# Reading a minibinder's interface with a DUF861 protein

The surface we are covering is a patch of β-strands and the loops around them, on a bacterial DUF861 domain-containing protein. The strands offer aromatic and aliphatic side chains, while the rim is largely polar and charged. Against it sits a helical minibinder of 85 residues. Nothing here is measured: every structure and every effect on binding is a computational prediction.

Target sequence: MSASIVRLDGEVEADTSEPAGDRLIAGHPRMEVRNYFADGTQQFFAGRWSATRGKWRIRYTENELCVMTAGRVVLESTTGQRCTFGPGDAFVVPAGFVGTWEVIEDCAKIYAIFESKD

Starting binder: KNLLELYEESYRAIAEVRARYLAGEAGDREVIVAMRAQLHRIRMQDQPDAVPLAELVRRALRGDVRGAVAEFERILGATYAELAQ

We compare each mutant with the incumbent, the best design up to that point, beginning with the starting binder. Substitutions are always in the binder.

## L3H/R36Y/R43N

L3, in helix 1, rests on the target's S17. In helix 2, R36 lies against target Q42 and Q43, and R43 forms a salt bridge with target E62.

With L3H/R36Y/R43N in place, the target is predicted to be engaged worse than by the incumbent. The mutant has no reliable placement, so we cannot read its contacts. Neutral asparagine cannot keep the salt bridge, which may be part of the cost.

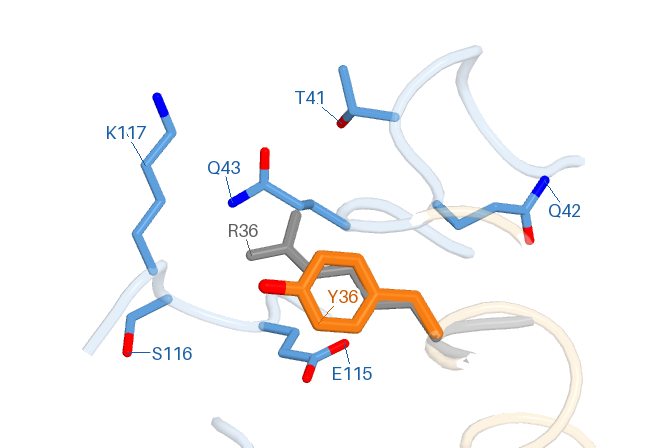
R36Y laid onto the earlier design's pose near target Q42 and Q43, with the old side chain gray, the new one orange and target residues blue. Each close-up shows one of several predicted models, with close polar atoms joined by dashes; the description keeps to bonds found in a majority of the models.

## L39T/R41L/V57Y

L39 only grazes target E115, R41 pairs with target D15, and V57, in helix 3, has no steady partner on the target.

The L39T/R41L/V57Y mutant loses predicted affinity, and its position on the target is uncertain. Removing the positive charge beside D15 is a plausible cause, though we cannot separate the three substitutions.

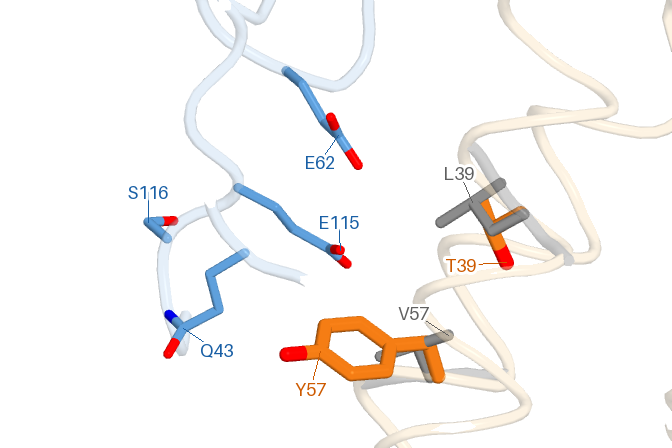
V57Y and L39T laid onto the earlier pose, with target Q43, E62, E115 and S116.

## V33L/Q45K/L61W

The binder's V33 touches target T41, and its L61 touches target K117. Q45, at the end of helix 2, lies against target D15 and hydrogen-bonds to S17.

Owing to V33L/Q45K/L61W, the modelled complex weakens. No dependable arrangement emerges. Lysine cannot accept a hydrogen bond as glutamine can, and the other two side chains grow, so either chemistry or crowding could contribute.

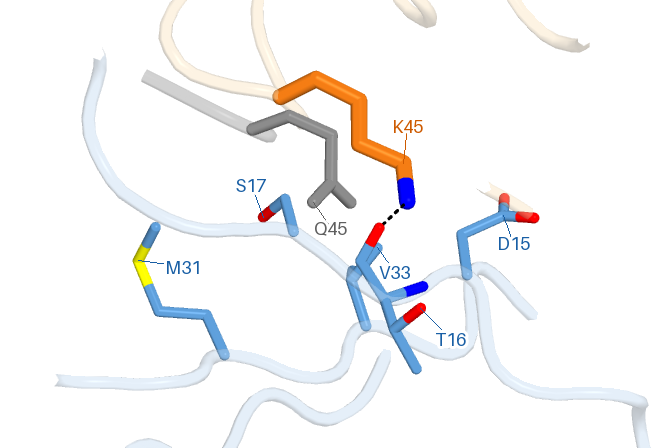
Q45K among target D15, T16, S17, M31 and V33.

## R36N/L39R/V51T

We return to R36, beside target Q42 and Q43, and L39, near target E115. V51, in helix 3, leans on target R59.

With R36N/L39R/V51T in place, computed engagement is worse than the incumbent's. The new contacts are unresolved. Perhaps asparagine is too short to reach the glutamines, but the other substitutions may matter as much.

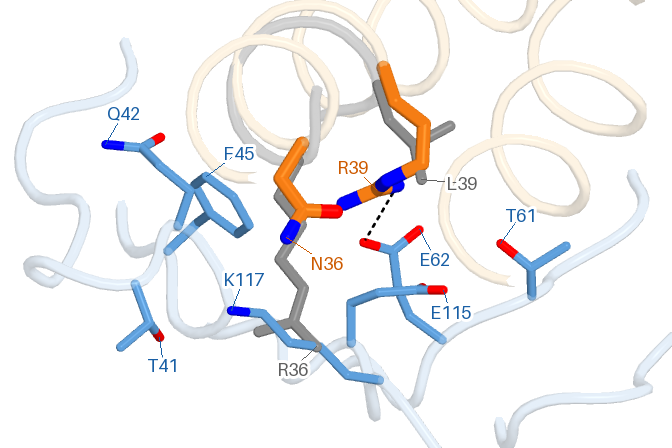
R36N and L39R with target residues including Q42, E62 and E115.

## K1R/R41K/Q45W

K1 uses its backbone to hydrogen-bond with target A14 and T16. R41 and Q45 hold the same stretch of target, at D15 and S17.

The K1R/R41K/Q45W mutant is predicted to lose affinity, and it cannot be placed with confidence. The charges are all preserved, which suggests that shape or hydrogen-bond geometry matters along this stretch.

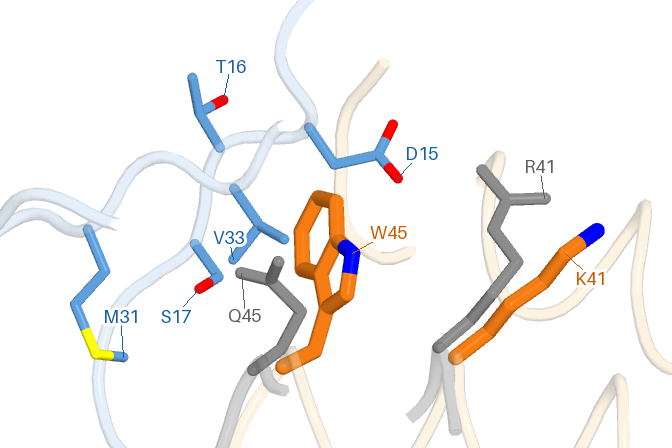
Q45W and R41K near target D15, T16 and S17.

## R36L

Now only R36 changes, the helix 2 residue lying along target Q42 and Q43.

Owing to R36L, the complex is expected to weaken. We have no trustworthy view of the leucine's contacts. A long, flexible, polar side chain probably suits this glutamine-bearing loop, a reading consistent with the mutants carrying tyrosine or asparagine here.

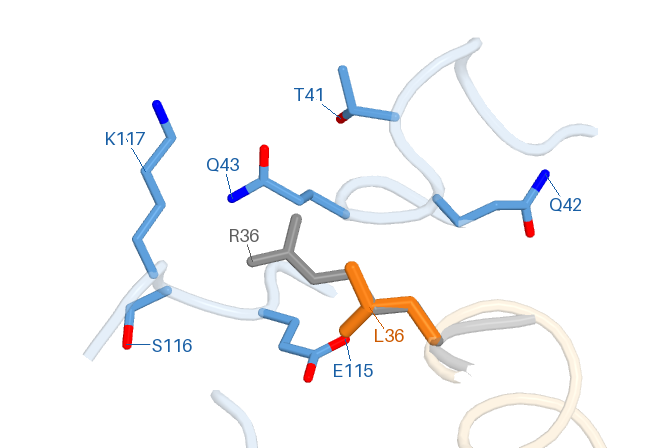
R36L laid onto the earlier pose near target T41, Q42 and Q43.

## L39M

L39 sits in helix 2, just within reach of target E115.

With L39M in place, the target is engaged about as well as by the incumbent, according to the prediction. Methionine settles against E115, while the hydrogen bond from the binder's D46 backbone to target R23 disappears. The gain and loss may cancel, and we keep the leucine.

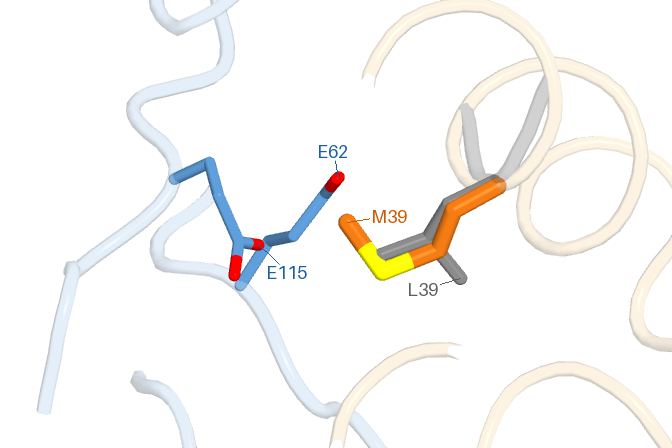
L39M beside target E62 and E115.

## K1Y

K1, at the binder's tip, holds target A14 and T16 through backbone hydrogen bonds.

The K1Y mutant loses computed affinity, with no well-defined position on the target. Tyrosine has the same backbone, so those bonds alone do not explain the result.

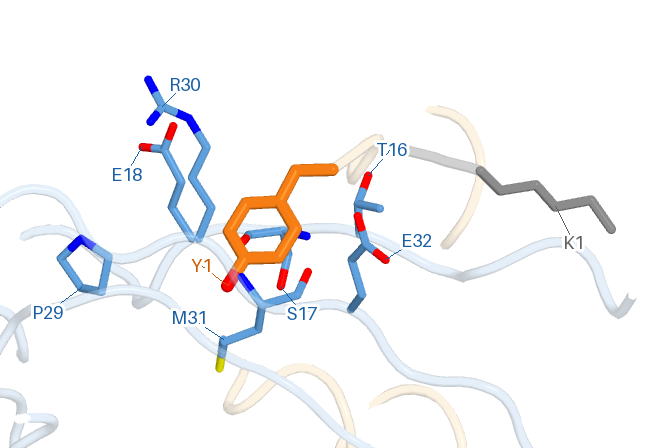
K1Y laid onto the earlier pose, with target residues including T16, S17 and E18.

## V57R

V57 belongs to helix 3 and makes no consistent contact with the target.

Owing to V57R, the predicted complex weakens, and its geometry becomes uncertain. The contacts offer no explanation, although a long, charged side chain might disturb how the binder's own helices fit together.

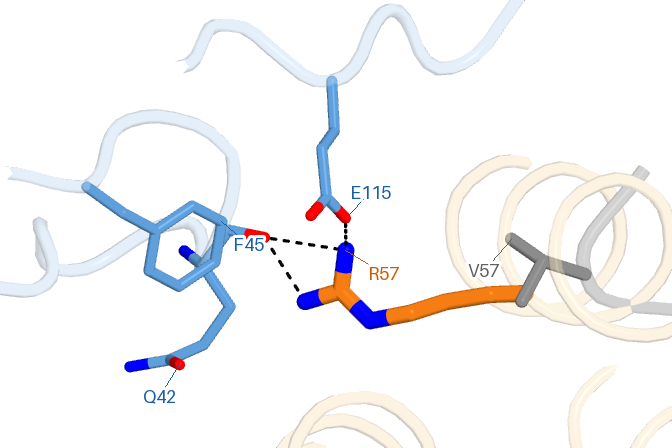
V57R with target Q42, F45 and E115.

## R41D/Q45M/L61P

R41 bridges to target D15, Q45 hydrogen-bonds to target S17, and L61 rests on target K117.

With R41D/Q45M/L61P in place, modelled engagement falls below the incumbent's. No clear binding mode remains, and each substitution is suspect. Aspartate would face a like charge, methionine lacks the hydrogen-bonding amide, and proline tends to break helices.

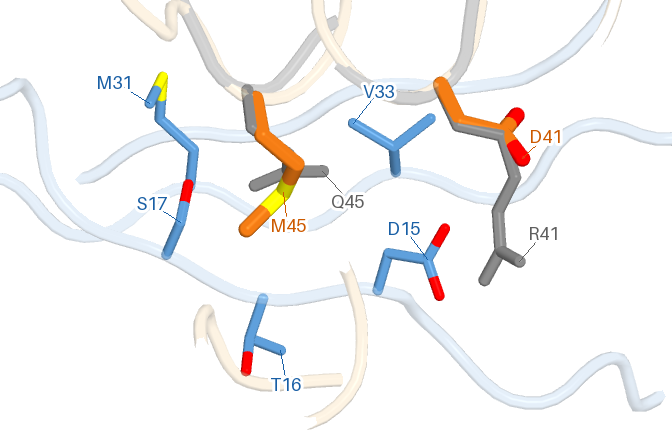
Q45M and R41D laid onto the earlier pose near target D15, T16 and S17.

## A37N/M44L/V57Y

In helix 2, A37 meets target Q42, and M44 reaches a hydrophobic patch made of the target's V33, Y111 and I113. V57 has no regular partner across the interface.

The A37N/M44L/V57Y mutant is expected to lose affinity. Its contacts cannot be assigned. Branched leucine may fit the patch less well than flexible methionine, but this mutant does not isolate that effect. The starting binder is still our incumbent.

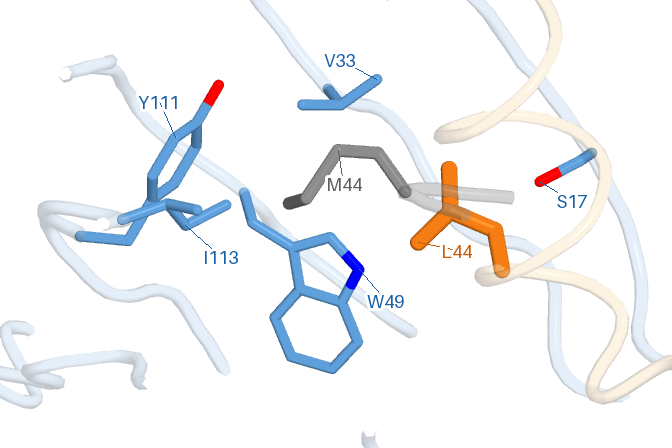
M44L with target S17, V33, W49, Y111 and I113.

## D46H/P48S/R58H

D46, in the loop between helices 2 and 3, touches target M31 and hydrogen-bonds to target W56 and, through its own backbone, R23. In helix 3, P48 sits on target A20 and R58 brushes target D118.

Owing to D46H/P48S/R58H, the predicted complex strengthens greatly, and we carry all three into a new incumbent.

H46 lies against target M31 and W56, S48 skims D22 and R23, and H58 makes fuller contact with D118. Elsewhere, binder L6 now reaches target D15, and binder Q47 hydrogen-bonds to the backbone of target E18. A histidine ring may suit methionine and tryptophan neighbours better than a carboxylate does, and removing proline may let the loop resettle. The credit, however, belongs to the set.

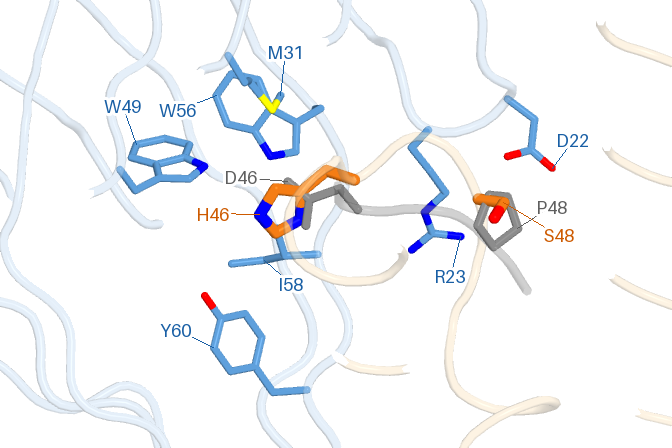
D46H and P48S with target residues including D22, R23, M31 and W56.

## R41Y

In the new incumbent, R41 still forms its salt bridge with target D15.

With R41Y in place, the target is predicted to be engaged far worse. Tyrosine makes only glancing contact with target D15 and N35. The binder also loses the salt bridge from K1 to target E13, the contact from L6 to D15, and the hydrogen bond from Q47 to E18. The arginine therefore seems to help seat the surrounding interface as well as to match a charge.

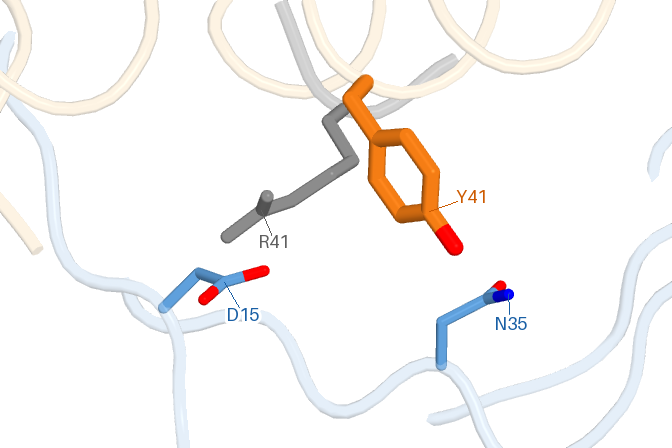
R41Y beside target D15 and N35.

## L6F/R29G/R43E

L6 touches target D15, R29 has no lasting target contact, and R43 now bridges to both E62 and E115 on the target.

The L6F/R29G/R43E mutant loses a great deal of predicted affinity, and we cannot say where it sits. A glutamate facing two acids would probably be repelled. Glycine could also loosen helix 2, and phenylalanine could crowd its neighbours.

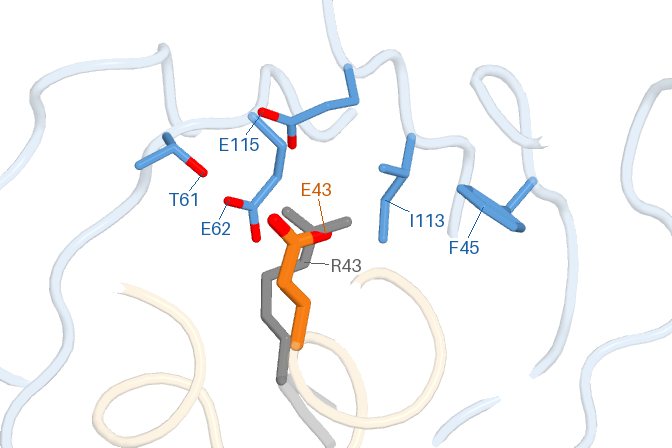
R43E laid onto the earlier pose, with target residues including E62 and E115.

## Q45H

Q45 rests against target S17 and hydrogen-bonds to it.

Owing to Q45H, the computed complex weakens. Histidine keeps a hydrogen bond to S17 and spreads onto target D15, T16 and V33, but binder L6 loses touch with D15. The ring may be nudging its surroundings out of place, so we keep glutamine.

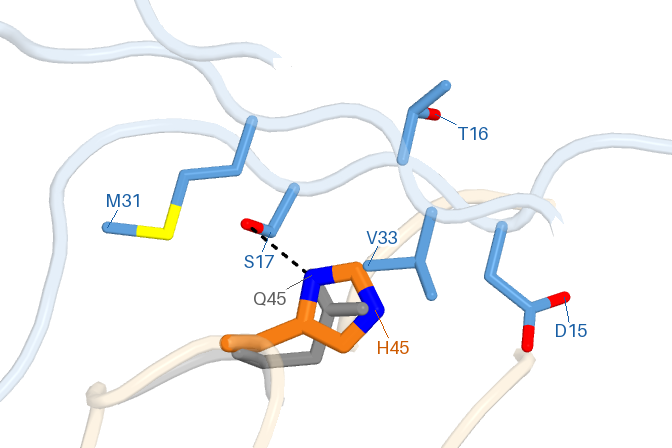
Q45H among target D15, T16, S17, M31 and V33.

## L6I

L6, in helix 1, lies against target D15. Isoleucine is the same size but branches closer to the backbone.

With L6I in place, predicted engagement is far better, and this mutant becomes the incumbent. I6 still touches D15, while binder K1 trades its salt bridge with target E13 for simple contact. These differences do not explain so large a gain. One possibility is that the new branching seats helix 1 more favorably.

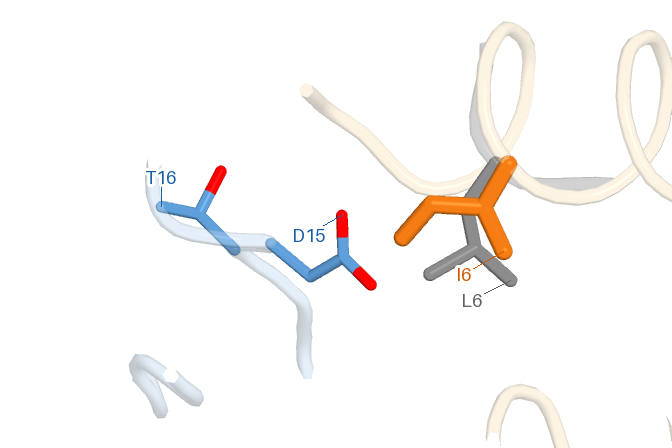
L6I beside target D15 and T16.

## Q45H alongside I6

With isoleucine now at position 6, Q45 still touches and hydrogen-bonds to target S17.

The Q45H mutant again loses modelled affinity and is set aside. Histidine makes the same broad contacts as before. New hydrogen bonds also join binder R36 to the backbone of target T41, and the binder's M44 backbone to target W49. The contacts do not account for the decline, which reminds us that touching more of the target need not mean fitting it better.

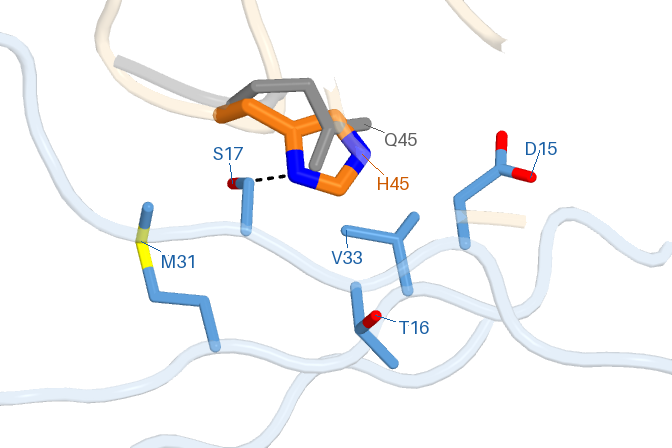
Q45H in the I6-containing binder, with target D15, T16, S17, M31 and V33.

## The binder with L6I/D46H/P48S/R58H

The best design overall carries L6I/D46H/P48S/R58H. It is predicted to bind far better than the start, with a confidently modelled interface.

Final sequence: KNLLEIYEESYRAIAEVRARYLAGEAGDREVIVAMRAQLHRIRMQHQSDAVPLAELVHRALRGDVRGAVAEFERILGATYAELAQ

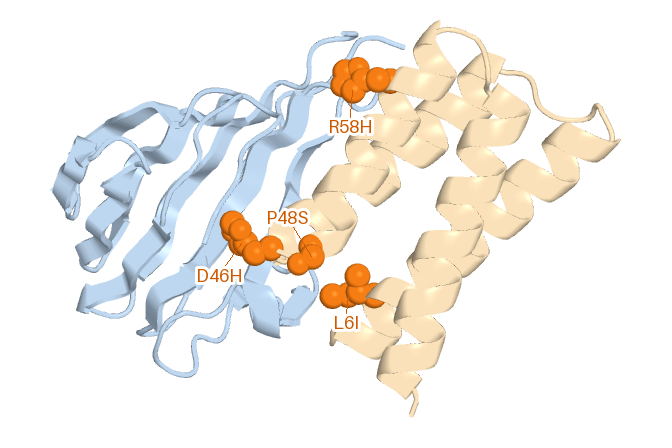
The whole final complex, with the target pale blue, the binder pale orange and the side chains that differ from the start as orange spheres.

So what does this target want? The predictions favor a helix 2 that meets its acids with arginine: R41 at target D15, and R43 at target E62 and E115. They also favor a long, polar R36 along target Q42 and Q43, and glutamine at 45 against target S17. Positions 36, 41 and 45 have support from single substitutions, whereas the case for 43 is indirect. In the modelled interface, binder M44 covers the target's hydrophobic V33, W49 and Y111, and binder H40, never varied, hydrogen-bonds to target N35.

Around that helix, the predictions favor lysine at the tip, isoleucine at 6, and H46, S48 and H58 taken together, with the histidines meeting target M31, W56 and D118. Position 39 accepts leucine or methionine. They argue against giving up the arginines that face acids, putting arginine at 57, or placing tyrosine at 1 or 41 or a ring at 45, beside the target's stretch from A14 to S17.